# An antibody Fv at the surface of a DUF3168 domain-containing protein

The surface initially covered by this antibody Fv comprised the first helix of the target, a DUF3168 domain-containing protein, together with the loops that follow it and part of a later helix. It mixed charged side chains with small nonpolar patches. All structures and binding outcomes described here were predictions, with no affinity measurements behind them.

Target sequence: MVEKTIKDYLQTSLGIPVRLEEEDNLGNEYVLIEKTGSGAEDHIKRATLAIQSYSMSLYGAAELNERVKEAMEKCIELDDICRCDLNSDYNYTDTSRKKYRYQAVFDIVHY

Starting Fv: VH: QVQLQQSGAELVKPGASVKLSCKASGYTFTLAAIYWVKQRPGQGLEWIGEILPYNDRTNFNEKFKSKATLTVDKSSSTAYMQLSSLTSEDSAVYYCTRGYNLAYWGQGTLVTVSA VL: DIQMTQSPASLSVSVGETVTITCRASENINDDLAWYQQKQGKSPQLLVYAADTLADGVPSRFSGSGSGTQYSLKINSLQSEDFGSYYCQHYYLPPMTFGGGTKLEIK

The predicted pose of the binder on its target:
Amino acid sequence: MVEKTIKDYLQTSLGIPVRLEEEDNLGNEYVLIEKTGSGAEDHIKRATLAIQSYSMSLYGAAELNERVKEAMEKCIELDDICRCDLNSDYNYTDTSRKKYRYQAVFDIVHY
Amino acid sequence: QVQLQQSGAELVKPGASVKLSCKASGYTFTLAAIYWVKQRPGQGLEWIGEILPYNDRTNFNEKFKSKATLTVDKSSSTAYMQLSSLTSEDSAVYYCTRGYNLAYWGQGTLVTVSA
Amino acid sequence: DIQMTQSPASLSVSVGETVTITCRASENINDDLAWYQQKQGKSPQLLVYAADTLADGVPSRFSGSGSGTQYSLKINSLQSEDFGSYYCQHYYLPPMTFGGGTKLEIK
Repeated sequence: MVEKTIKDYLQTSLGIPVRLEEEDNLGNEYVLIEKTGSGAEDHIKRATLAIQSYSMSLYGAAELNERVKEAMEKCIELDDICRCDLNSDYNYTDTSRKKYRYQAVFDIVHY
Repeated sequence: QVQLQQSGAELVKPGASVKLSCKASGYTFTLAAIYWVKQRPGQGLEWIGEILPYNDRTNFNEKFKSKATLTVDKSSSTAYMQLSSLTSEDSAVYYCTRGYNLAYWGQGTLVTVSA
Repeated sequence: DIQMTQSPASLSVSVGETVTITCRASENINDDLAWYQQKQGKSPQLLVYAADTLADGVPSRFSGSGSGTQYSLKINSLQSEDFGSYYCQHYYLPPMTFGGGTKLEIK
């Protein structure tokens, strides 16, 4: 599962909790990865990952998002990753939970 | 290549303090936490705590919370651990490692507390 | 805090044998589990991370497995250079505790 590969990579790169689903007690700074789409063509797999950066402030979420983008620029060095392209990123504050959040969306081509 | 270079051995008296250093190179220092680990002679490994250089946030094993102080200097890519009120129980090798990816360990710093 | 229970505490085995070392976490750690080898007087060296991923340069006779709370390190066809101490560690949530260690002696 490519989302697990990216989770492990980001967690080791950022040194903070990275998860595939929301959990209690993740602390003040963490990253959540959601696979929002996937497909396959000619035996090559594609995935779209929404990577959400949570922090105690909007500035903190934006800075964590920058660290995520920097780390993701190098994820093609992983054995199974062929391409990793930033699609978009934006302020995605969770008003229902009153949590500051940025979202970066990546298009991944993998085996 | 990623390296963590630690300061040299320390011989110190009970009641004193010591400040150990861990200089990181080969990666972006602010991206990953630095862990500190204690190993007494013939004993296992104990996780002391971590510091994230990005924002100076720390977490400690409760056992070490009053013993250790963790800091960083981003301009020199160096993490520090100060150990206070030293006793013979603090005589150990102290390692630094890169958090969540523990492939990269410093060489260790021997601290000997001797009356 | 998450406790790591590692067994056995020590083993004495011959070259060519197969060894399994186990770690039990007191709660689910979602495969955030590492195995280390430590030779006398040296820093620990990473063997396995993410429960089952072999670190670069580690011989294929080493393998990790498990999930949830139960994890194992297997060493096939032991070599004389494999003696030393072995530790598991979780890195799921602070504190990132270690197992008590396994001393592997080769005869």

Residues were numbered sequentially along each chain, without an antibody numbering scheme. The heavy chain lay against target Q11, T12, G15, I16, E29, E63 and R67, while the light chain reached target K7, Q11, R19 and E23. Each mutant was built on, and compared with, the best design then available, called the template.

## The heavy-chain loops and their light-chain neighbours

The first mutant combined heavy-chain L31F/A33S with light-chain Y92H. L31 had rested against target R67, and A33 had grazed target L14 and G15. Y92 had lain along target R19, hydrogen bonding to it through the backbone and also bonding to target E23. The mutant was predicted to bind less avidly than the template. No reliable pose emerged, so no single replacement could be blamed.

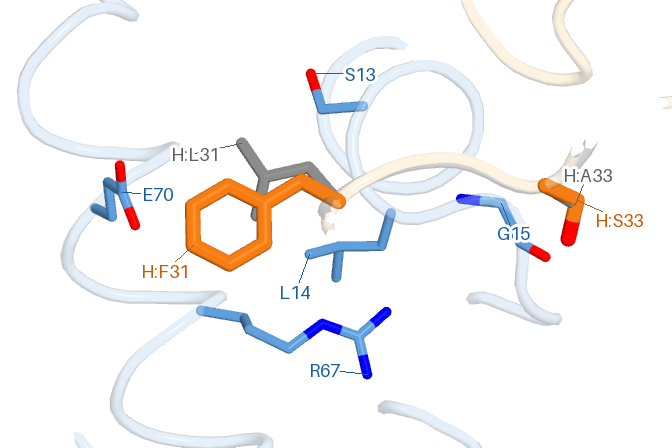
Heavy-chain L31F/A33S laid onto the template's pose near target L14, G15 and R67, with old side chains gray, new ones orange and target residues blue. The close-ups each come from a single predicted structure, whose polar contacts are dashed; some don't hold up in repeat predictions, and the text doesn't count them.

Heavy-chain L31Y was next paired with light-chain Y92H/L93F, again altering the contacts with target R67, R19 and E23. L93 had only brushed target P17, R19 and N25. This mutant was computed to bind less strongly, and its placement was uncertain. Histidine may have fallen short of target E23, although the accompanying replacements left that untested.

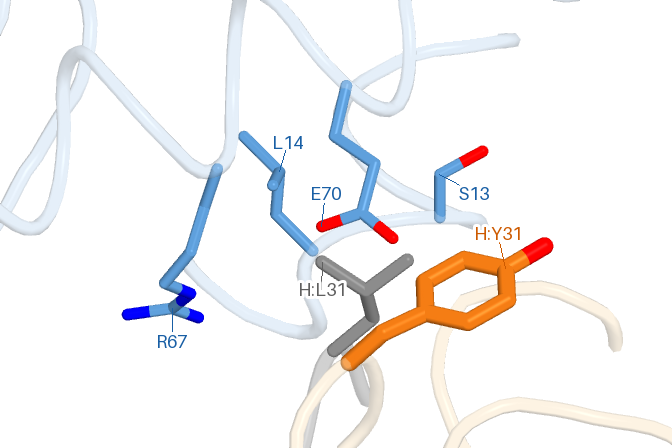
Heavy-chain L31Y laid onto the template's pose beside target L14, R67 and E70.

Heavy-chain T28I/L52M/Y100N involved all three heavy-chain loops. T28 had lain at the margin near target E70, L52 had lightly met target L14, I16, E29 and R67, and Y100 had packed against target Q11, G15 and I16. Predicted binding trailed that of the template, with no dependable pose. Loss of the tyrosine ring was a plausible contributor.

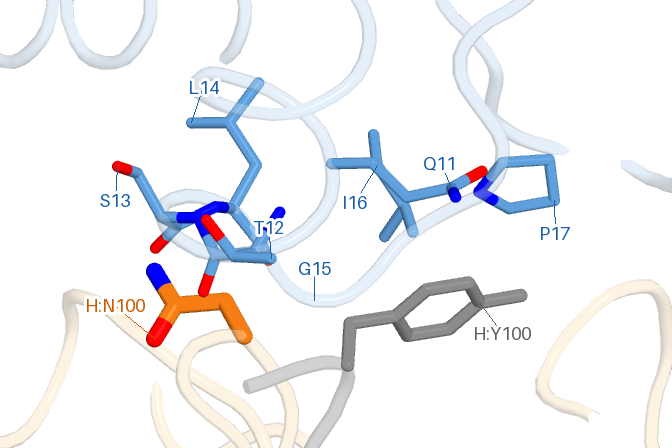
Heavy-chain Y100N laid onto the template's pose beside target Q11, G15 and I16.

Heavy-chain Y100T, on its own, replaced the ring that covered target Q11, G15 and I16. The Fv's hold was expected to loosen, and the complex could not be modelled with confidence. In the starting arrangement, a short side chain probably could not cover this shallow patch at the end of the helix.

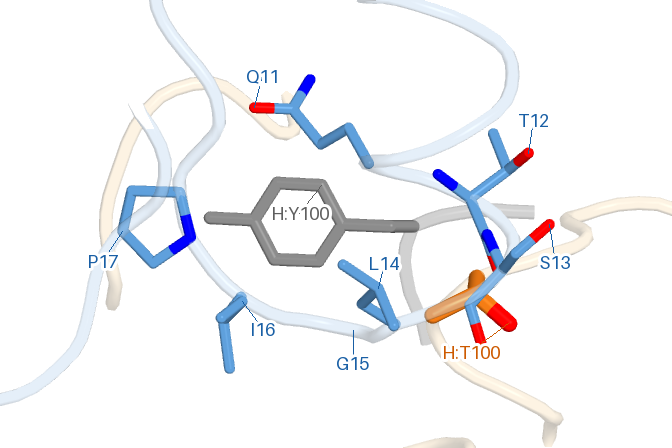
Heavy-chain Y100T laid onto the template's pose near target Q11, G15 and I16.

Heavy-chain L31M was combined with light-chain M96F. L31 had leaned on target R67, whereas M96 had made no lasting contact with the target. The mutant was predicted to bind less avidly than the template. Without a trustworthy pose, the effect of the flexible methionine could not be separated from that of the new ring in CDR-L3.

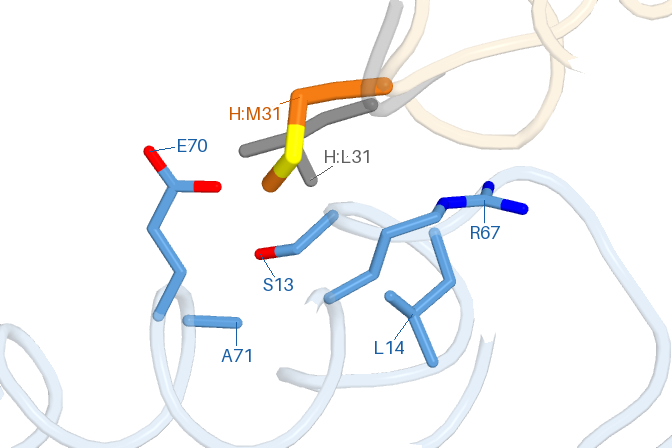
Heavy-chain L31M with target L14, R67, E70 and A71.

Heavy-chain L31Y/Y100V exchanged both the leucine against target R67 and the tyrosine against target Q11, G15 and I16. The mutant was computed to bind less strongly and found no settled position. Valine, like threonine, may have been too short at position 100, though L31Y could also have contributed.

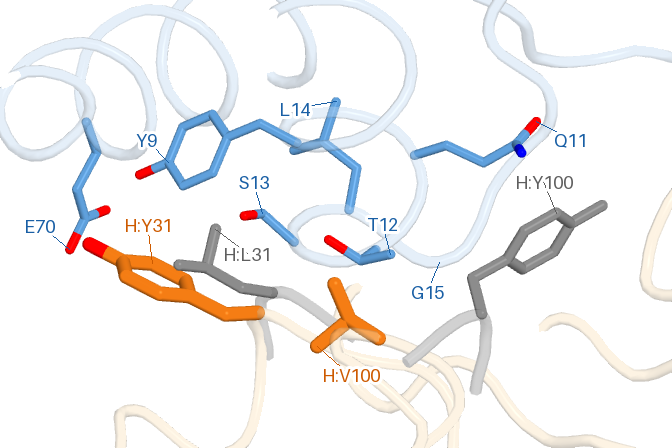
Heavy-chain L31Y/Y100V laid onto the template's pose near target Q11, G15 and E70.

Heavy-chain N101V was joined to light-chain Y91R/L93V. N101 had packed against target T12, Y91 had skimmed target Q11, and L93 had sat loosely by target P17, R19 and N25. Modelled binding fell behind that of the template. The pose was unreliable, and the earlier contacts did not reveal which replacement mattered.

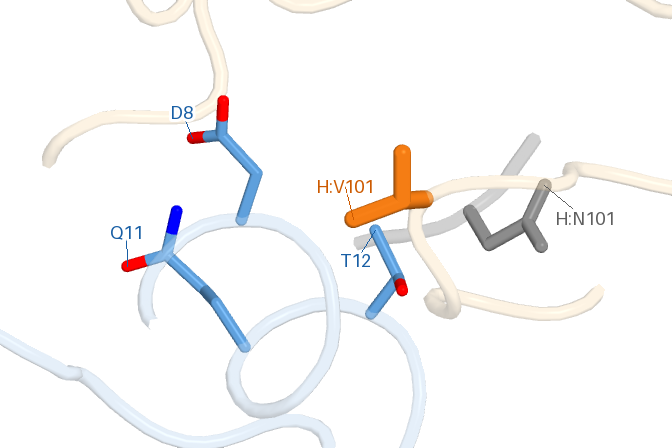
Heavy-chain N101V laid onto the template's pose beside target D8, Q11 and T12.

Heavy-chain L31I substituted an isomer for the leucine resting on target R67. With isoleucine present, the hold was predicted to loosen, and no convincing pose was obtained. Isoleucine branches closer to the backbone, so the site may have been sensitive to shape, but the contacts offered no firm explanation.

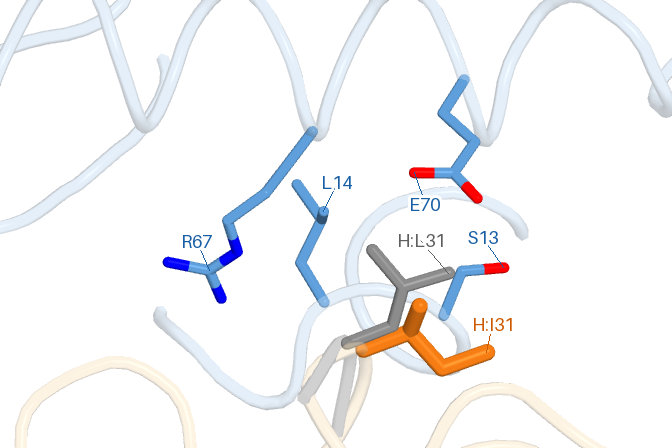
Heavy-chain L31I laid onto the template's pose near target S13, L14 and R67.

Heavy-chain A33G accompanied light-chain D32F. A33 had been only just in contact with target L14 and G15. D32 had formed a salt bridge with target K7 and a hydrogen bond with target Q11, while lying near the like-charged target D8. The mutant was expected to bind less avidly than the template, and its pose remained unresolved. Phenylalanine could supply neither polar interaction, and glycine may have made CDR-H1 more mobile.

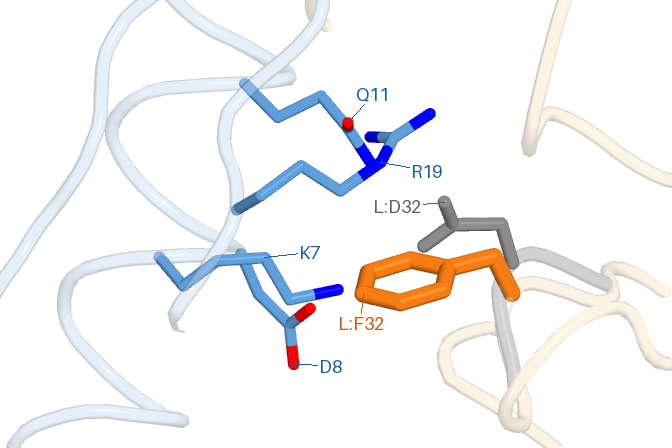
Light-chain D32F laid onto the template's pose beside target K7, D8 and Q11.

In heavy-chain L31M/A32F/N55D, the old leucine had contacted target R67, the alanine had grazed target T12 through G15, and the asparagine had hydrogen bonded to target E29. This mutant was predicted to bind far more strongly and became the template.

The Fv shifted on the target. Heavy-chain M31 now packed against target Y9, A71 and K74 and made a backbone hydrogen bond with target S13, while heavy-chain F32 met target Y9 and L78. Heavy-chain T28 gained hydrogen bonds to target E77, and heavy-chain A33 a backbone bond with target T12. Heavy-chain D55 had no persistent partner, and heavy-chain Y54 and Y100 left target E63 and Q11, respectively. Burial of nonpolar surface between the target helices was the likely benefit. No replacement could be credited alone, and L31M had earlier appeared in a mutant predicted to bind more weakly.

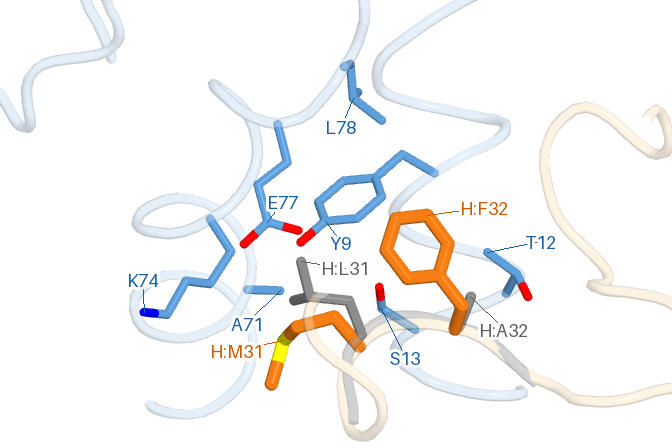
Heavy-chain L31M/A32F near target Y9, A71, K74 and L78, with the previous binder laid onto the new pose.

## The helical face and the adjoining loop

Heavy-chain Y100L replaced a tyrosine that now lay against target D8, Y9, T12 and L78. Predicted binding resembled that of the template, which was retained. Leucine made no sustained contact, but light-chain Y91 gained a hydrogen bond to target D8. The ring appeared dispensable in this pose, perhaps because CDR-H1 now anchored the same region.

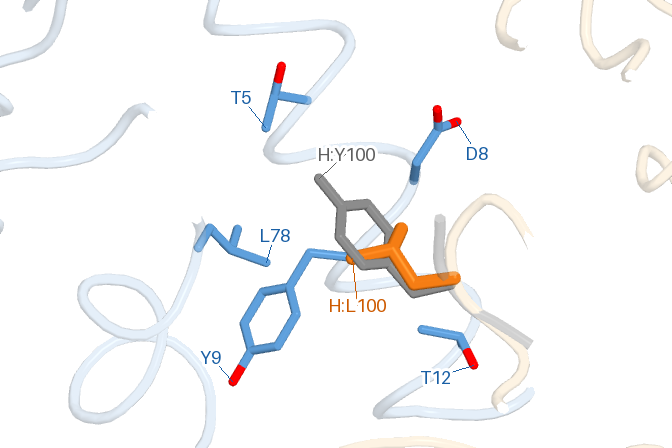
Heavy-chain Y100L with target D8, Y9, T12 and L78.

Heavy-chain R57Y removed an arginine that had hydrogen bonded to the backbone of target L14. The hold was expected to loosen greatly, and no credible pose remained. Arginine's long, flexible hydrogen-bond donor probably suited this backbone in a way that a rigid ring could not. Its positive charge may also have complemented nearby target E29.

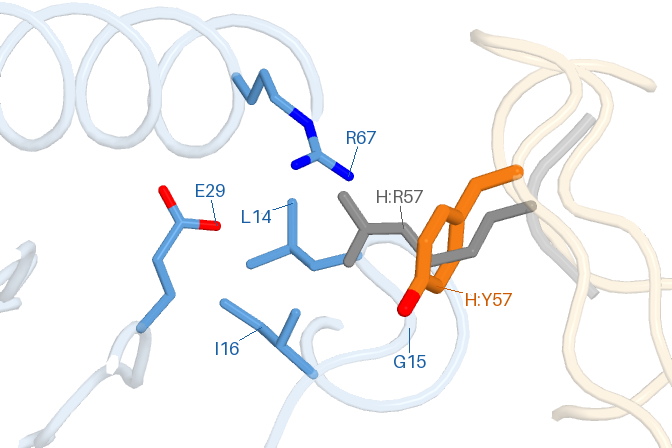
Heavy-chain R57Y with target L14, G15, I16 and E29.

Heavy-chain Y54S was paired with light-chain D31L. Y54 had packed on target R67 and E70 and hydrogen bonded to the latter, while D31 had scarcely reached target K4. The mutant was predicted to bind about as well as the template and was not carried forward. Serine only brushed target S13, and leucine stayed marginal at target K4. Heavy-chain M31 traded packing on target A71 for E77, and heavy-chain T28 lost its backbone bond to that glutamate. The tyrosine's contacts therefore seemed to add little, unless their loss was offset elsewhere.

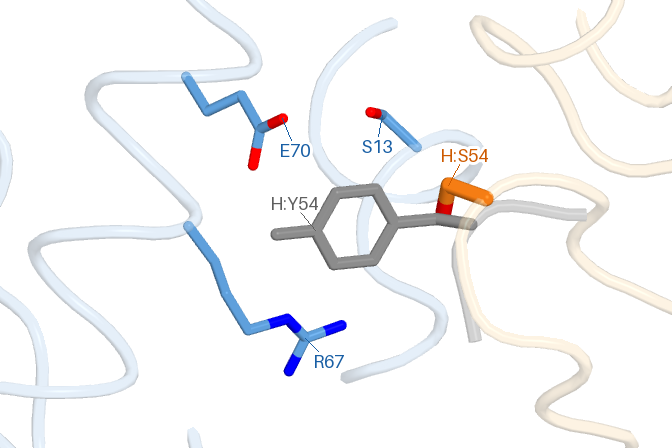
Heavy-chain Y54S with target S13, R67 and E70.

Heavy-chain M31Y/F32Y was combined with light-chain D32M. M31 and F32 had together covered target Y9, A71, K74 and L78, and D32 had kept its salt bridge to target K7. The mutant was expected to bind far less strongly and could not be placed reliably. Added bulk and hydroxyl groups may have disturbed the nonpolar patch, while methionine could not pair with the lysine. These effects were not separable.

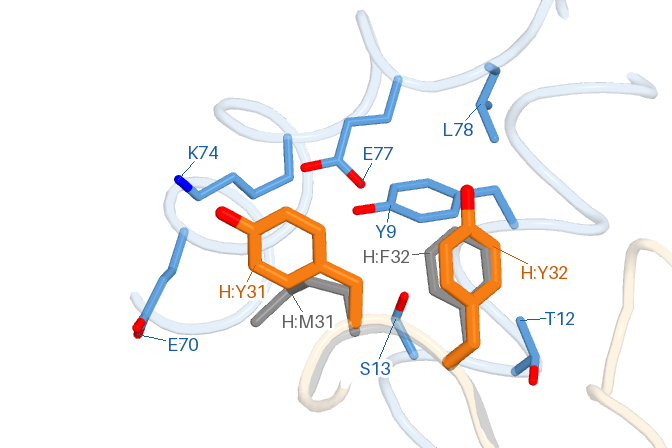
Heavy-chain M31Y/F32Y laid onto the template's pose near target Y9, K74 and L78.

Heavy-chain F32V/R57W/N59S replaced the ring on target Y9 and L78, the arginine bonded to the backbone of target L14, and an asparagine that grazed target G15. Computed binding trailed far behind that of the template, without a well-defined pose. This agreed with the result for R57Y, although the smaller valine may also have left the nonpolar patch uncovered.

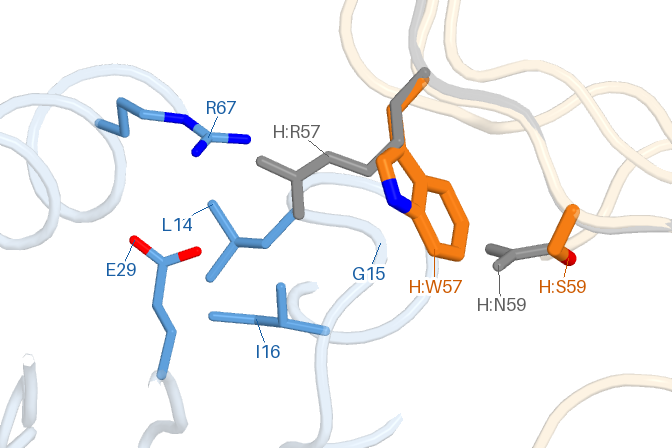
Heavy-chain R57W/N59S laid onto the template's pose beside target L14, G15 and E29.

## The light-chain rim and CDR-H2

Light-chain N30R/D56I altered two peripheral sites. N30 had just reached target E23, and D56 had sat near the like-charged target D79. With both replacements present, the hold was predicted to tighten, and this mutant became the template. R30 packed against target E23 and formed a salt bridge with it, while I56 only skimmed target D79. Light-chain Y92 lost its backbone bond to target R19. A better charge match to the acidic loops was the likely cause, whether from the added attraction, the relieved repulsion or both.

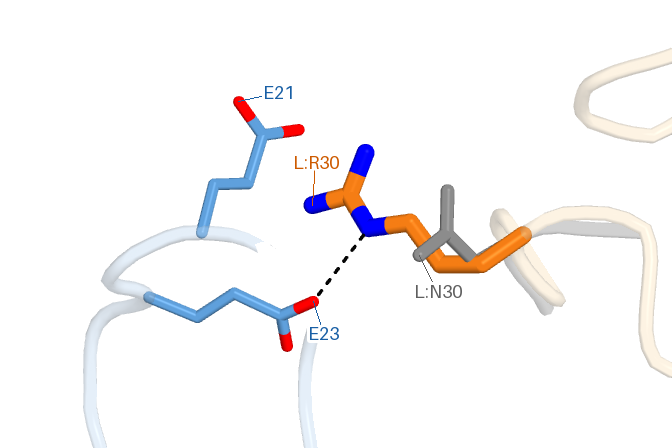
Light-chain N30R with target E21 and E23.

Heavy-chain L52I changed the branching of a side chain that had packed on target S13 and L14. The mutant was expected to bind more avidly than the template and took its place. I52 lay against target L14 and G15, and heavy-chain A33 gained packing and a backbone-to-backbone hydrogen bond with target T12. Heavy-chain R57 gained packing on target I16 but gave up a bond to the target G15 backbone, and heavy-chain T28 no longer packed on target K74. Isoleucine's shape probably seated the Fv more closely at the end of the helix.

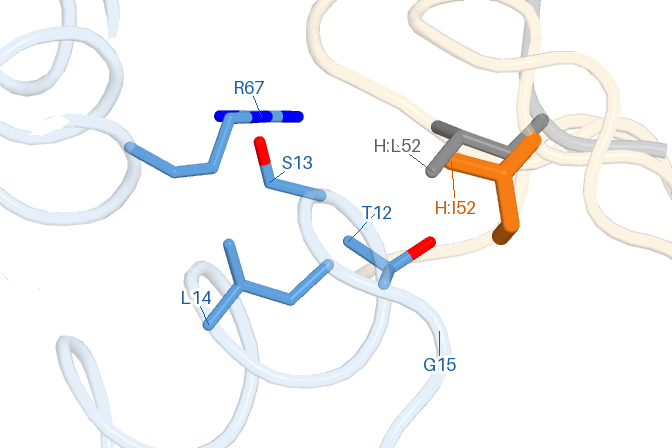
Heavy-chain L52I with target T12, S13, L14 and G15.

Heavy-chain T28H/Y54R replaced the threonine bonded to target E77 and the tyrosine lying on target R67 and E70. The mutant was predicted to bind less strongly, so the template was kept. H28 preserved the hydrogen bonds and packed on target K74 and E77. R54 formed a salt bridge with target E70, packed on target R67 and bonded to its backbone, while heavy-chain D55 paired with that same arginine. However, heavy-chain R54 and R57 both lay near the positive charge of target R67. This repulsion may have outweighed the new contacts, though an effect of H28 was not excluded.

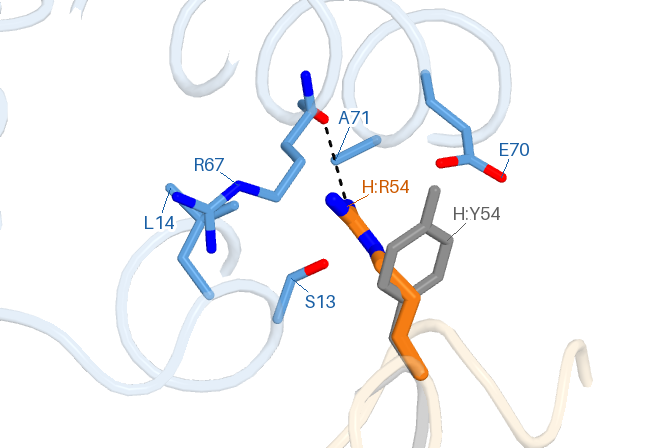
Heavy-chain Y54R with target R67, E70 and A71.

## What the predictions favored at this surface

The best design carried heavy-chain L31M/A32F/L52I/N55D and light-chain N30R/D56I. It had a confidently modelled interface and was predicted to bind far more strongly than the starting Fv.

Final Fv: VH: QVQLQQSGAELVKPGASVKLSCKASGYTFTMFAIYWVKQRPGQGLEWIGEIIPYDDRTNFNEKFKSKATLTVDKSSSTAYMQLSSLTSEDSAVYYCTRGYNLAYWGQGTLVTVSA VL: DIQMTQSPASLSVSVGETVTITCRASENIRDDLAWYQQKQGKSPQLLVYAADTLAIGVPSRFSGSGSGTQYSLKINSLQSEDFGSYYCQHYYLPPMTFGGGTKLEIK

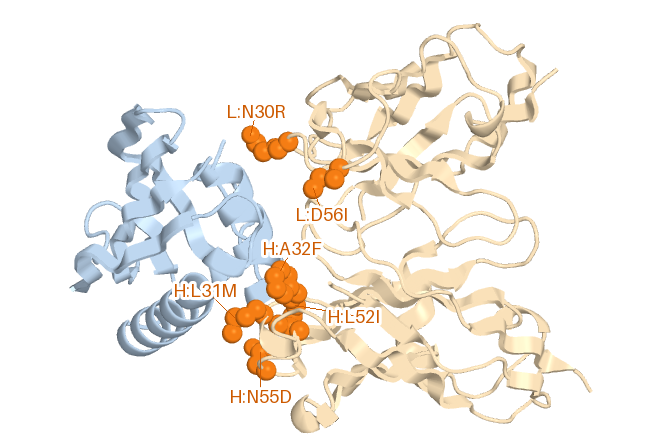
The final complex, with the target pale blue, the binder pale orange and side chains that differ from the start shown as orange spheres.

The predictions favored nonpolar cover for target Y9, A71, K74 and L78, supplied by methionine and phenylalanine at heavy-chain 31 and 32. Hydrogen bonds from heavy-chain T28 to target E77 and from the heavy-chain A33 backbone to target T12 flanked this patch. At the end of the first helix, the clearest preferences were isoleucine over leucine at heavy-chain 52 and arginine at heavy-chain 57, which in the final model bonded to the target L14 backbone and paired with target E29.

At the rim, the models favored complementary charge: light-chain R30 against target E21 and E23, light-chain D32 against target K7, and a neutral light-chain 56 near target D79. These preferences rested on combined replacements. Light-chain Y91 and Y92 added backbone bonds with target Q11 and R19, whereas the tyrosines at heavy-chain 54 and 100 appeared replaceable once the pose had shifted.

The predictions argued most directly against an aromatic residue at heavy-chain 57. Less certainly, they disfavored tyrosines at heavy-chain 31 and 32, valine at heavy-chain 32, loss of the light-chain D32 charge, and further positive charge beside target R67.